Engineer: The target is a cupin domain protein from Clostridium, with this sequence: MEREKINLFEKTDSVKNLVVKNDSFMSIYLNCKVGEGLPNHTHKKMAQLLVFEGKLKVEFEDGGKYELLPGELLSFDSRVMHNVVALEPTKALVTVGL

The starting design is a 65-residue minibinder: SEEELVELVKAVLKAMGISEEYSEKVIKAWKKDMGFEREIVLKAVNDPDLMKGQLDILQLVVDNQ

Predicted structure:
């Protein structure tokens, strides 16, 4: 079982960066310009989305709509179709169970 | 059946111009990491925007393996 230290903020080349994937969860670091993010999608387990910098909008197909500021975390059921859009230049981490 | 769902997804990915080989990698990753449940798969087969979104996330997983 490995230990790995990762500096998220050094990952500047892509909007979506797969930074952790193991048997239990995966984490994607988002480094977004305004309008970038994650498209409409579903996953199979609970997820959490944490914002380090900027402002992120999350919309769910059931009508749920959330805006996240730095230091805010949204815990949610990823099976409900949702998308994520940066309203400002945004640095965030999404982690989903596997 | 799961085999029927696989064939439906392959047909949609083929129509989107995705090679059969890459489609099999995508479907394998979908089953392992994103949930290949009948309801979700059929929703994506019938909703091009959801299929594109699933593919966008799955490409990230496939391309980093």
């Amino acid at each position: 079982m490995e230990r790995e230290k990762i500096n998220l903020f050094e990952k500047t080349d892509s909007v979506k960066n797969l930074v952790v994937k193991n048997d239990s969860f995966m984490s994607i670091y988002l480094n977004c310009k305004v309008g970038e993010g994650l498209p409409n999608h579903t996953h199979k387990k609970m997820a959490q989305l944490l914002v380090f910098e900027g402002k992120l909008k999350v919309e769910f197909e059931d009508g749920g709509k959330y805006e996240l500021l730095p230091g805010e975390l949204l815990s949610f059921d990823s099976r409900v179709m949702h998308n994520v859009v940066a309203l400002e230049p945004t640095k965030a981490l999404v982690t989903v169970g596997l | 059946s799961e085999e029927e769902l696989v064939e439906l997804v392959k047909a949609v990915l083929k129509a989107m111009g995705i090679s059969e080989e890459y489609s099999e990698k995508v479907i394998k990753a979908w089953k392992k990491d994103m949930g290949f449940e009948r309801e979700i798969v059929l929703k994506a087969v019938n909703d091009p925007d959801l299929m594109k979104g699933q593919l966008d996330i799955l490409q990230l997983v496939v391309d980093n393996q």

Where do they meet?

Analyst: The target offers K16, L18, K21, M26 and I28 on strands, and L38 through K44, E61, R79, M81 and L98 in loops. The binder's fourth helix lies across both parts, with L50, Q54 and I57 against target H41, and L60, V61 and N64 over the strands. Its second and third helices reach mainly the loops. Binder D33, K43 and D56 form salt bridges with target K21, E61 and K16, respectively. All structures and binding effects here are computed, and none has been checked by experiment.

Engineer: What does M34->W do in the binder's second helix?

Analyst: Predicted affinity rises. Methionine rests against target H43, while tryptophan also reaches M26 and hydrogen-bonds to the backbone of T42. Its broad ring and NH donor probably suit this spot, although some contacts elsewhere shift too. This becomes the working design.

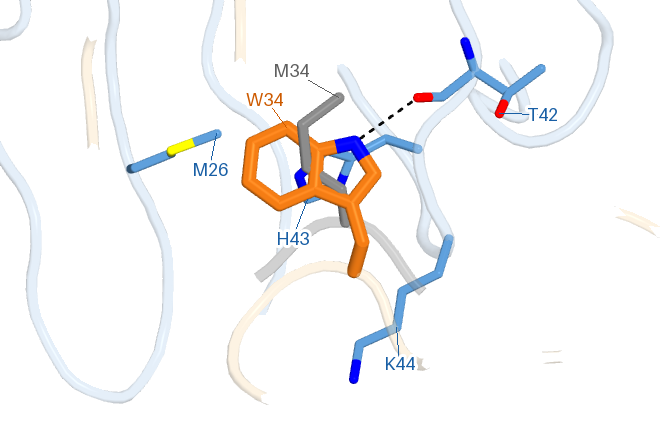
M34->W beside target M26, T42, H43 and K44, with the old side chain gray, the new one orange and target residues blue. Throughout, dashed lines are the polar contacts of just the one model drawn; the description keeps to bonds found in a majority of the models.

Engineer: And V61->I, in the fourth helix?

Analyst: Predicted affinity is about the same. Both side chains lie against target K21 and M26, so the extra carbon finds no new partner. The working design keeps valine.

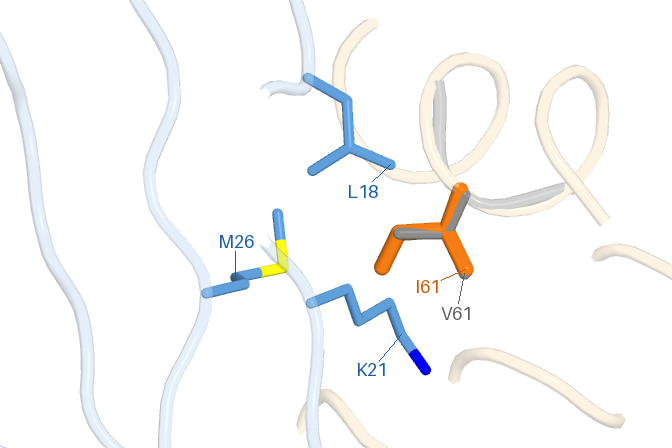
V61->I with target L18, K21 and M26.

Engineer: How does K43->E fare in the third helix?

Analyst: It gives a predicted loss. The binder's lysine forms a salt bridge with target E61, and glutamate puts a negative charge beside that same acid. Repulsion is the likely cost, and K43 stays.

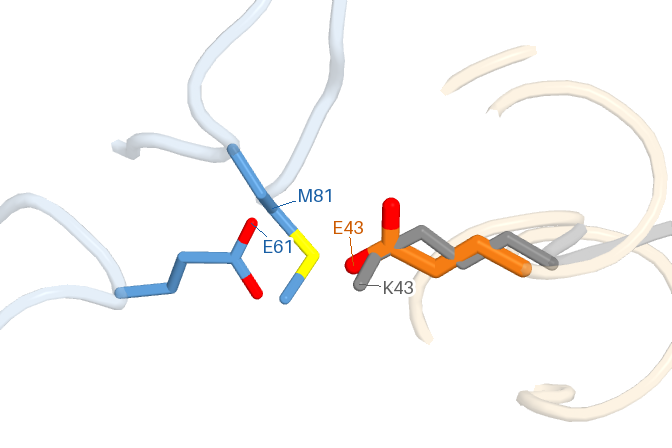
K43->E near target E61 and M81.

Engineer: What about K43->H?

Analyst: There is little predicted change. Histidine only grazes target E61 and M81, and the salt bridge is gone. This suggests that the bridge is dispensable and that glutamate's problem is its charge. The working design still carries lysine.

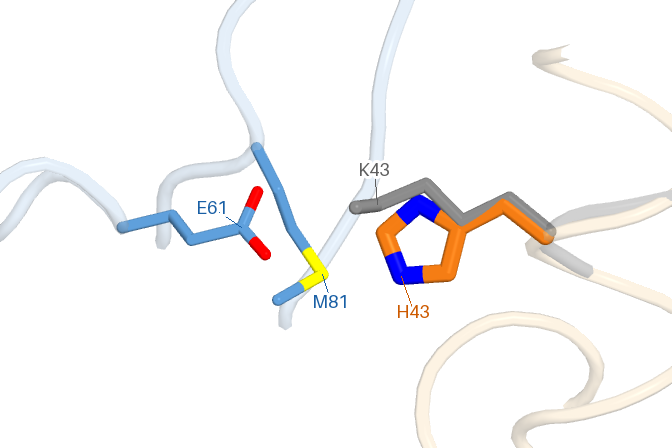
K43->H near target E61 and M81.

Engineer: On the same helix, what comes of I40->Y?

Analyst: A predicted gain. Isoleucine makes only glancing contact with target T42, whereas tyrosine settles against target R79. Aromatic rings pair well with arginine's flat, charged end, and the longer reach plausibly adds useful contact surface. Y40 joins the working design.

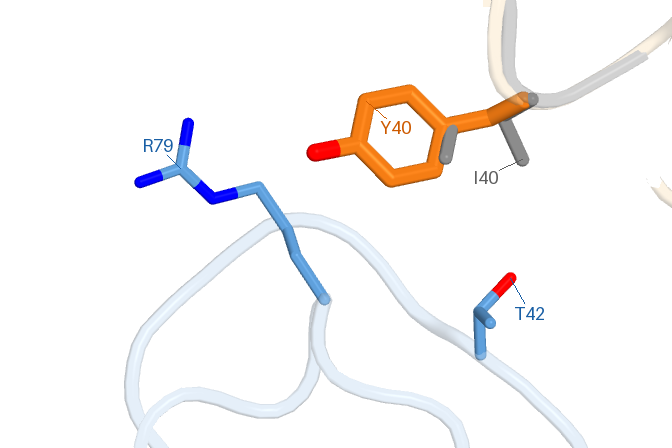
I40->Y with target T42 and R79.

Engineer: What happens with L60->N in the fourth helix?

Analyst: Predicted affinity falls sharply. Leucine covers target K16, L18 and I28. Asparagine stays against K16 and hydrogen-bonds to its backbone, but leaves L18 and I28. The new bond apparently cannot repay the loss of hydrophobic packing on the strands, so leucine remains.

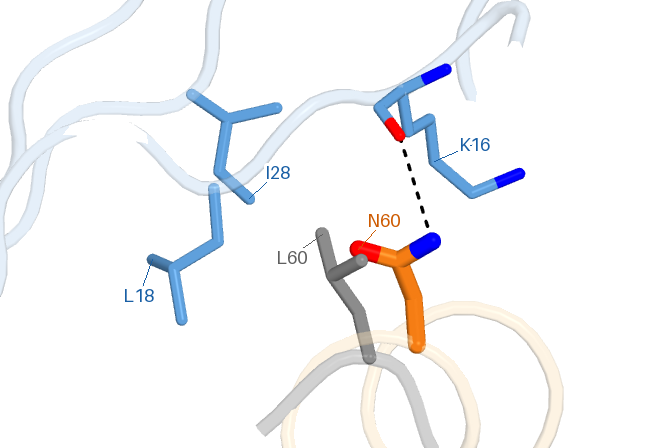
L60->N beside target K16, L18 and I28.

Engineer: And I57->L, a turn earlier on that helix?

Analyst: This substitution raises predicted affinity. Both isomers touch target H41, but leucine leans on target K16 where isoleucine meets P39. Binder Q54 also picks up a hydrogen bond to target T42. Moving the side chain's branch point may let the helix sit more comfortably. L57 is carried forward.

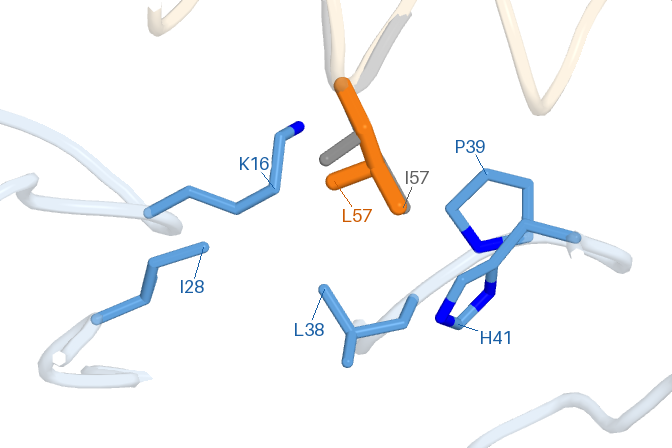
I57->L among target K16, I28, L38, P39 and H41.

Engineer: How does the design with Q54->T + V61->I do, both in the fourth helix?

Analyst: It shows a large predicted loss. Glutamine lies against target H41 and hydrogen-bonds to the backbone and side chain of T42. The shorter threonine gives that up and merely brushes target N40. Isoleucine keeps valine's contacts with target K21 and M26. Since V61->I alone is neutral in an earlier design, the substitution at 54 is the likelier cause. Neither is kept.

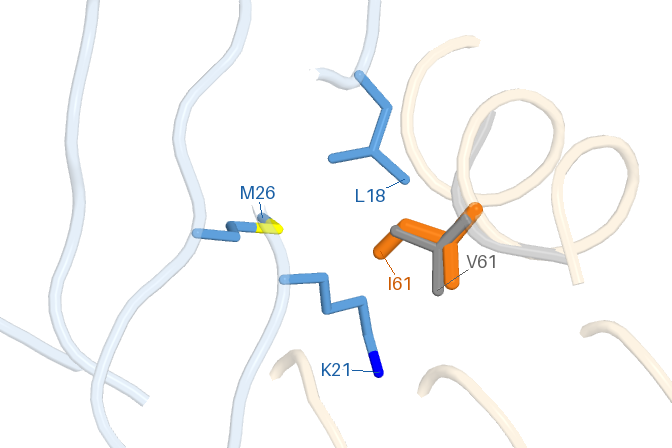
V61->I with target L18, K21 and M26.

Engineer: What about A29->V + D47->N, in the second helix and a binder loop?

Analyst: Predicted affinity rises, though the contacts do not explain why. Neither alanine nor valine at 29 touches the target consistently, and both residues at 47 only skim target M81. Binder K43 even loses its contact with M81. Neither substitution can be credited alone, and both enter the working design.

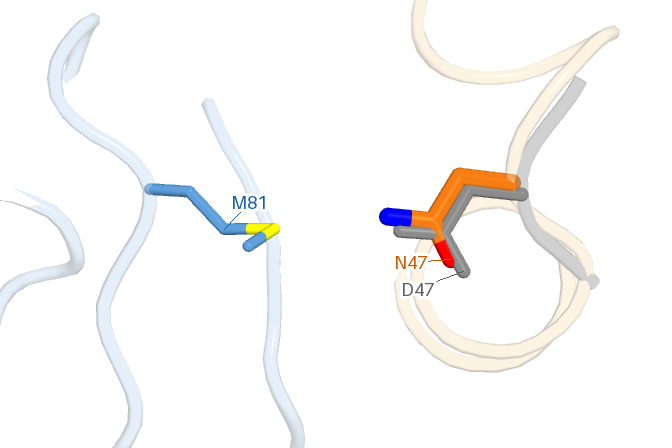
D47->N near target M81.

Engineer: Back on the third helix, what does Y40->F do?

Analyst: Predicted affinity holds roughly steady. Phenylalanine meets target R79 as tyrosine does, which suggests that the ring matters and the hydroxyl adds little. Tyrosine stays.

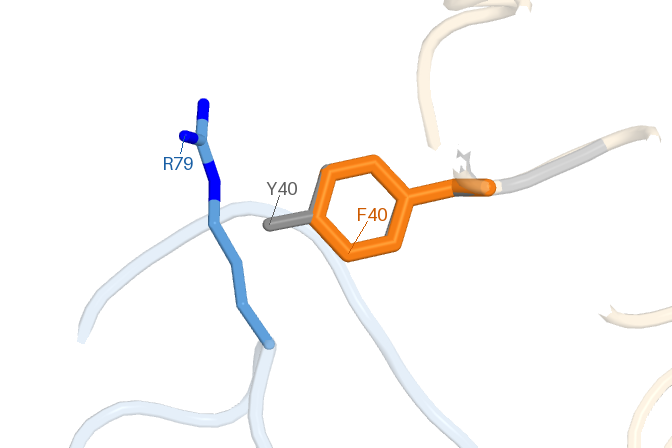
Y40->F beside target R79.

Engineer: And L57->I in the fourth helix?

Analyst: It makes no clear difference to predicted affinity. Isoleucine keeps target H41 and trades K16 for P39, while binder K32 loses a backbone hydrogen bond to target K44. Given the earlier gain from the opposite substitution, leucine's advantage may be modest or depend on the rest of the sequence. The working design retains leucine.

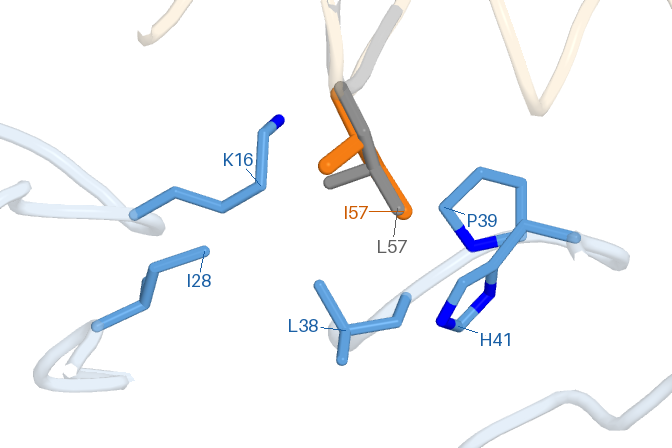
L57->I among target K16, I28, L38, P39 and H41.

Engineer: What comes of L50->F, near the start of that helix?

Analyst: Predicted affinity falls steeply. Leucine fits against target H41 and M81. Phenylalanine touches both and adds T42, but binder D49 loses its hydrogen bond to target N40. The ring may be too bulky to fit without disturbing its neighbors, so touching more of the target need not help. L50 stays.

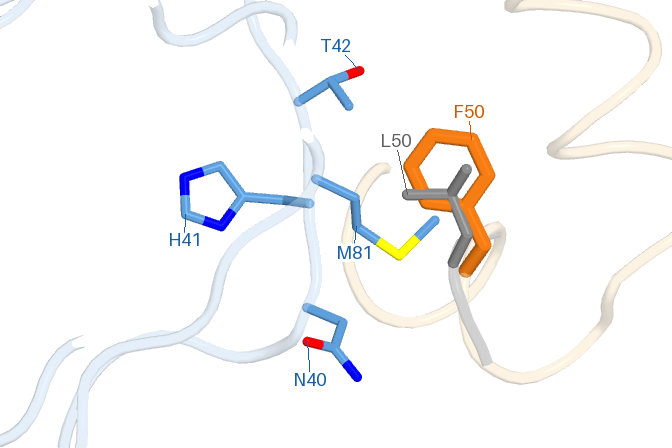
L50->F with target N40, H41, T42 and M81.

Engineer: How does K32->Q fare in the second helix?

Analyst: Predicted affinity is essentially unchanged. The binder's lysine sits near the like charge of target K21 and makes a backbone hydrogen bond to target K44. Glutamine has only faint contact with either. Relief from repulsion may offset the lost bond, or both may matter little. Lysine is retained.

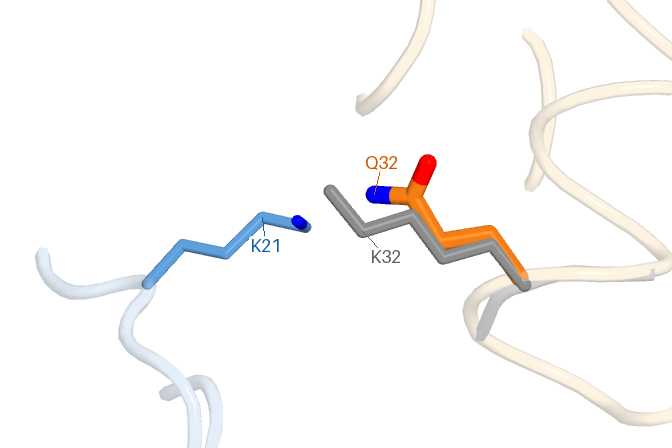
K32->Q near target K21.

Engineer: What about L57->H in the fourth helix?

Analyst: That brings a predicted loss. Histidine keeps target H41 but exchanges K16 for L38, and the backbone bond from binder K32 to target K44 disappears. That bond also goes with the neutral L57->I, so the likelier problem is a polar ring in a place suited to an aliphatic side chain. Leucine remains.

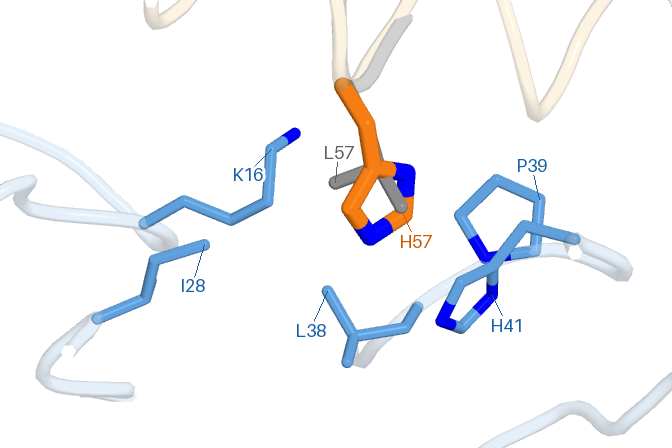
L57->H among target K16, I28, L38, P39 and H41.

Engineer: And Q54->A + V61->S, on the same helix?

Analyst: The predicted loss is large. This design has no reliable modeled placement on the target, so its contacts cannot be read. Alanine cannot make glutamine's hydrogen bonds to target T42, and serine offers less nonpolar surface than valine to target K21 and M26. Either or both could be responsible, and neither is adopted.

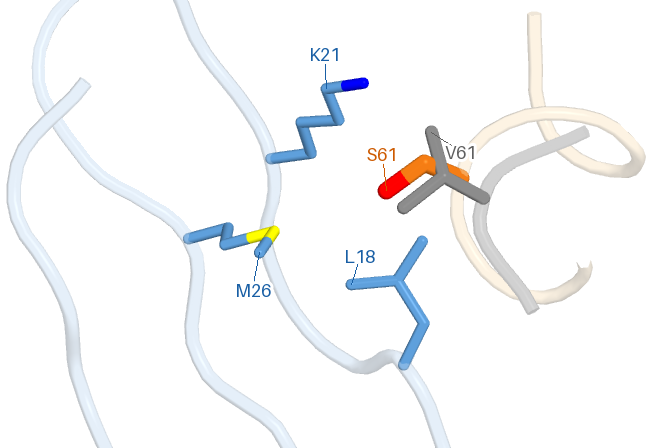
V61->S with target L18, K21 and M26.

Engineer: What does L50->P do?

Analyst: Predicted affinity falls a long way, and again the binder's placement is uncertain. Proline lacks leucine's reach toward target H41 and M81, and its constrained backbone may distort the fourth helix, though both reasons are inferences. The working design keeps L50.

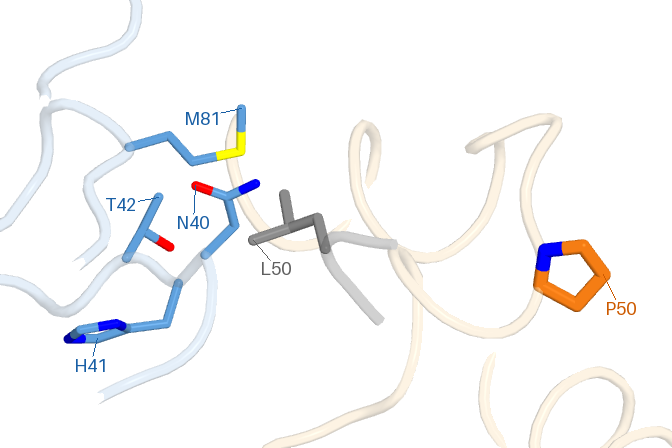
L50->P, laid onto the earlier design's pose, with target N40, H41, T42 and M81.

Engineer: What happens with W34->M + Y40->T, in the second and third helices?

Analyst: Together they give a large predicted loss. Methionine keeps target H43 but loses M26 and the hydrogen bond to the T42 backbone. Threonine leaves target R79 and scarcely reaches T42. Binder D33 gains a backbone hydrogen bond to target H43, apparently too little to compensate. Each aromatic residue brings a predicted gain when introduced, so both removals probably contribute, in unknown shares. W34 and Y40 stay.

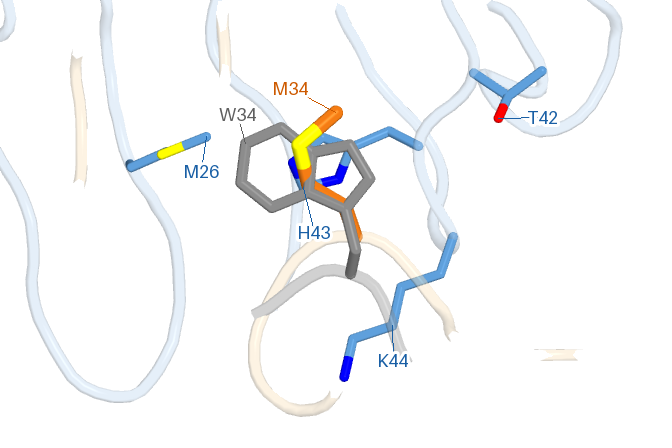
W34->M beside target M26, T42, H43 and K44.

Engineer: And D33->I in the second helix?

Analyst: Predicted affinity falls. Aspartate forms a salt bridge with target K21 and touches L98. Isoleucine instead lies against target K21 and M26, and neighboring binder K32 loses its backbone bond to target K44. Nonpolar contact seems a poor replacement for the charge pair, so D33 stays.

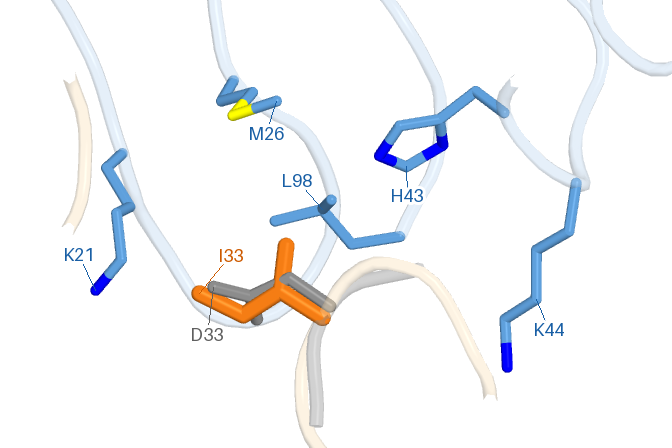
D33->I with target K21, M26, H43, K44 and L98.

Engineer: Which design comes out best overall?

Analyst: The working design with A29->V + M34->W + I40->Y + D47->N + I57->L. Its predicted affinity is far above that of the start, and its interface is modeled with confidence.

Its sequence is: SEEELVELVKAVLKAMGISEEYSEKVIKVWKKDWGFEREYVLKAVNNPDLMKGQLDLLQLVVDNQ

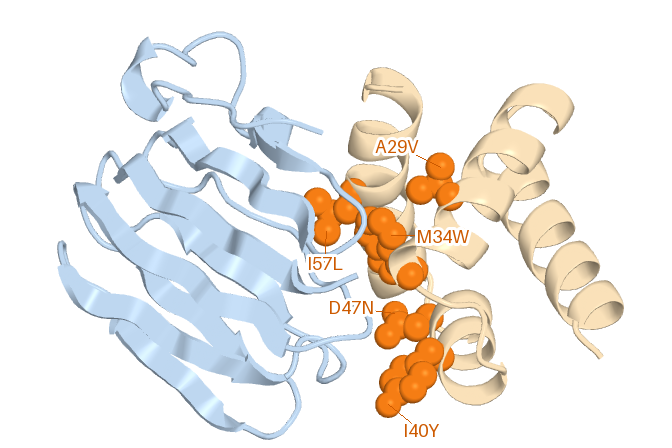
The whole final complex, with the target pale blue, the binder pale orange and the side chains that differ from the start as orange spheres.

Engineer: What does this target want from a binder?

Analyst: The predictions favor a helix with aliphatic side chains of the right size: L50 against target H41 and M81, leucine or isoleucine at 57 against H41, L60 over target L18 and I28, and valine or isoleucine at 61 against target K21 and M26. Among them, binder position 54 appears to need glutamine's reach and hydrogen bonds to target T42.

On the neighboring helices they favor aromatic rings, with tryptophan at 34 spanning target M26 and H43, and tyrosine or phenylalanine at 40 against target R79. They also favor aspartate at 33 opposite target K21. Binder D49, D56 and N64 contact target N40, K16 and L18, respectively, but no substitution probes their importance. Binder V29 and N47 are favored as a pair, for no evident reason, while 32 tolerates glutamine and 43 histidine.

The predictions argue against an acid facing target E61, phenylalanine or proline at binder position 50, and polar replacements such as histidine at 57 or asparagine at 60. They also disfavor isoleucine at 33, removing both aromatic rings and, probably, shortening the side chain at 54.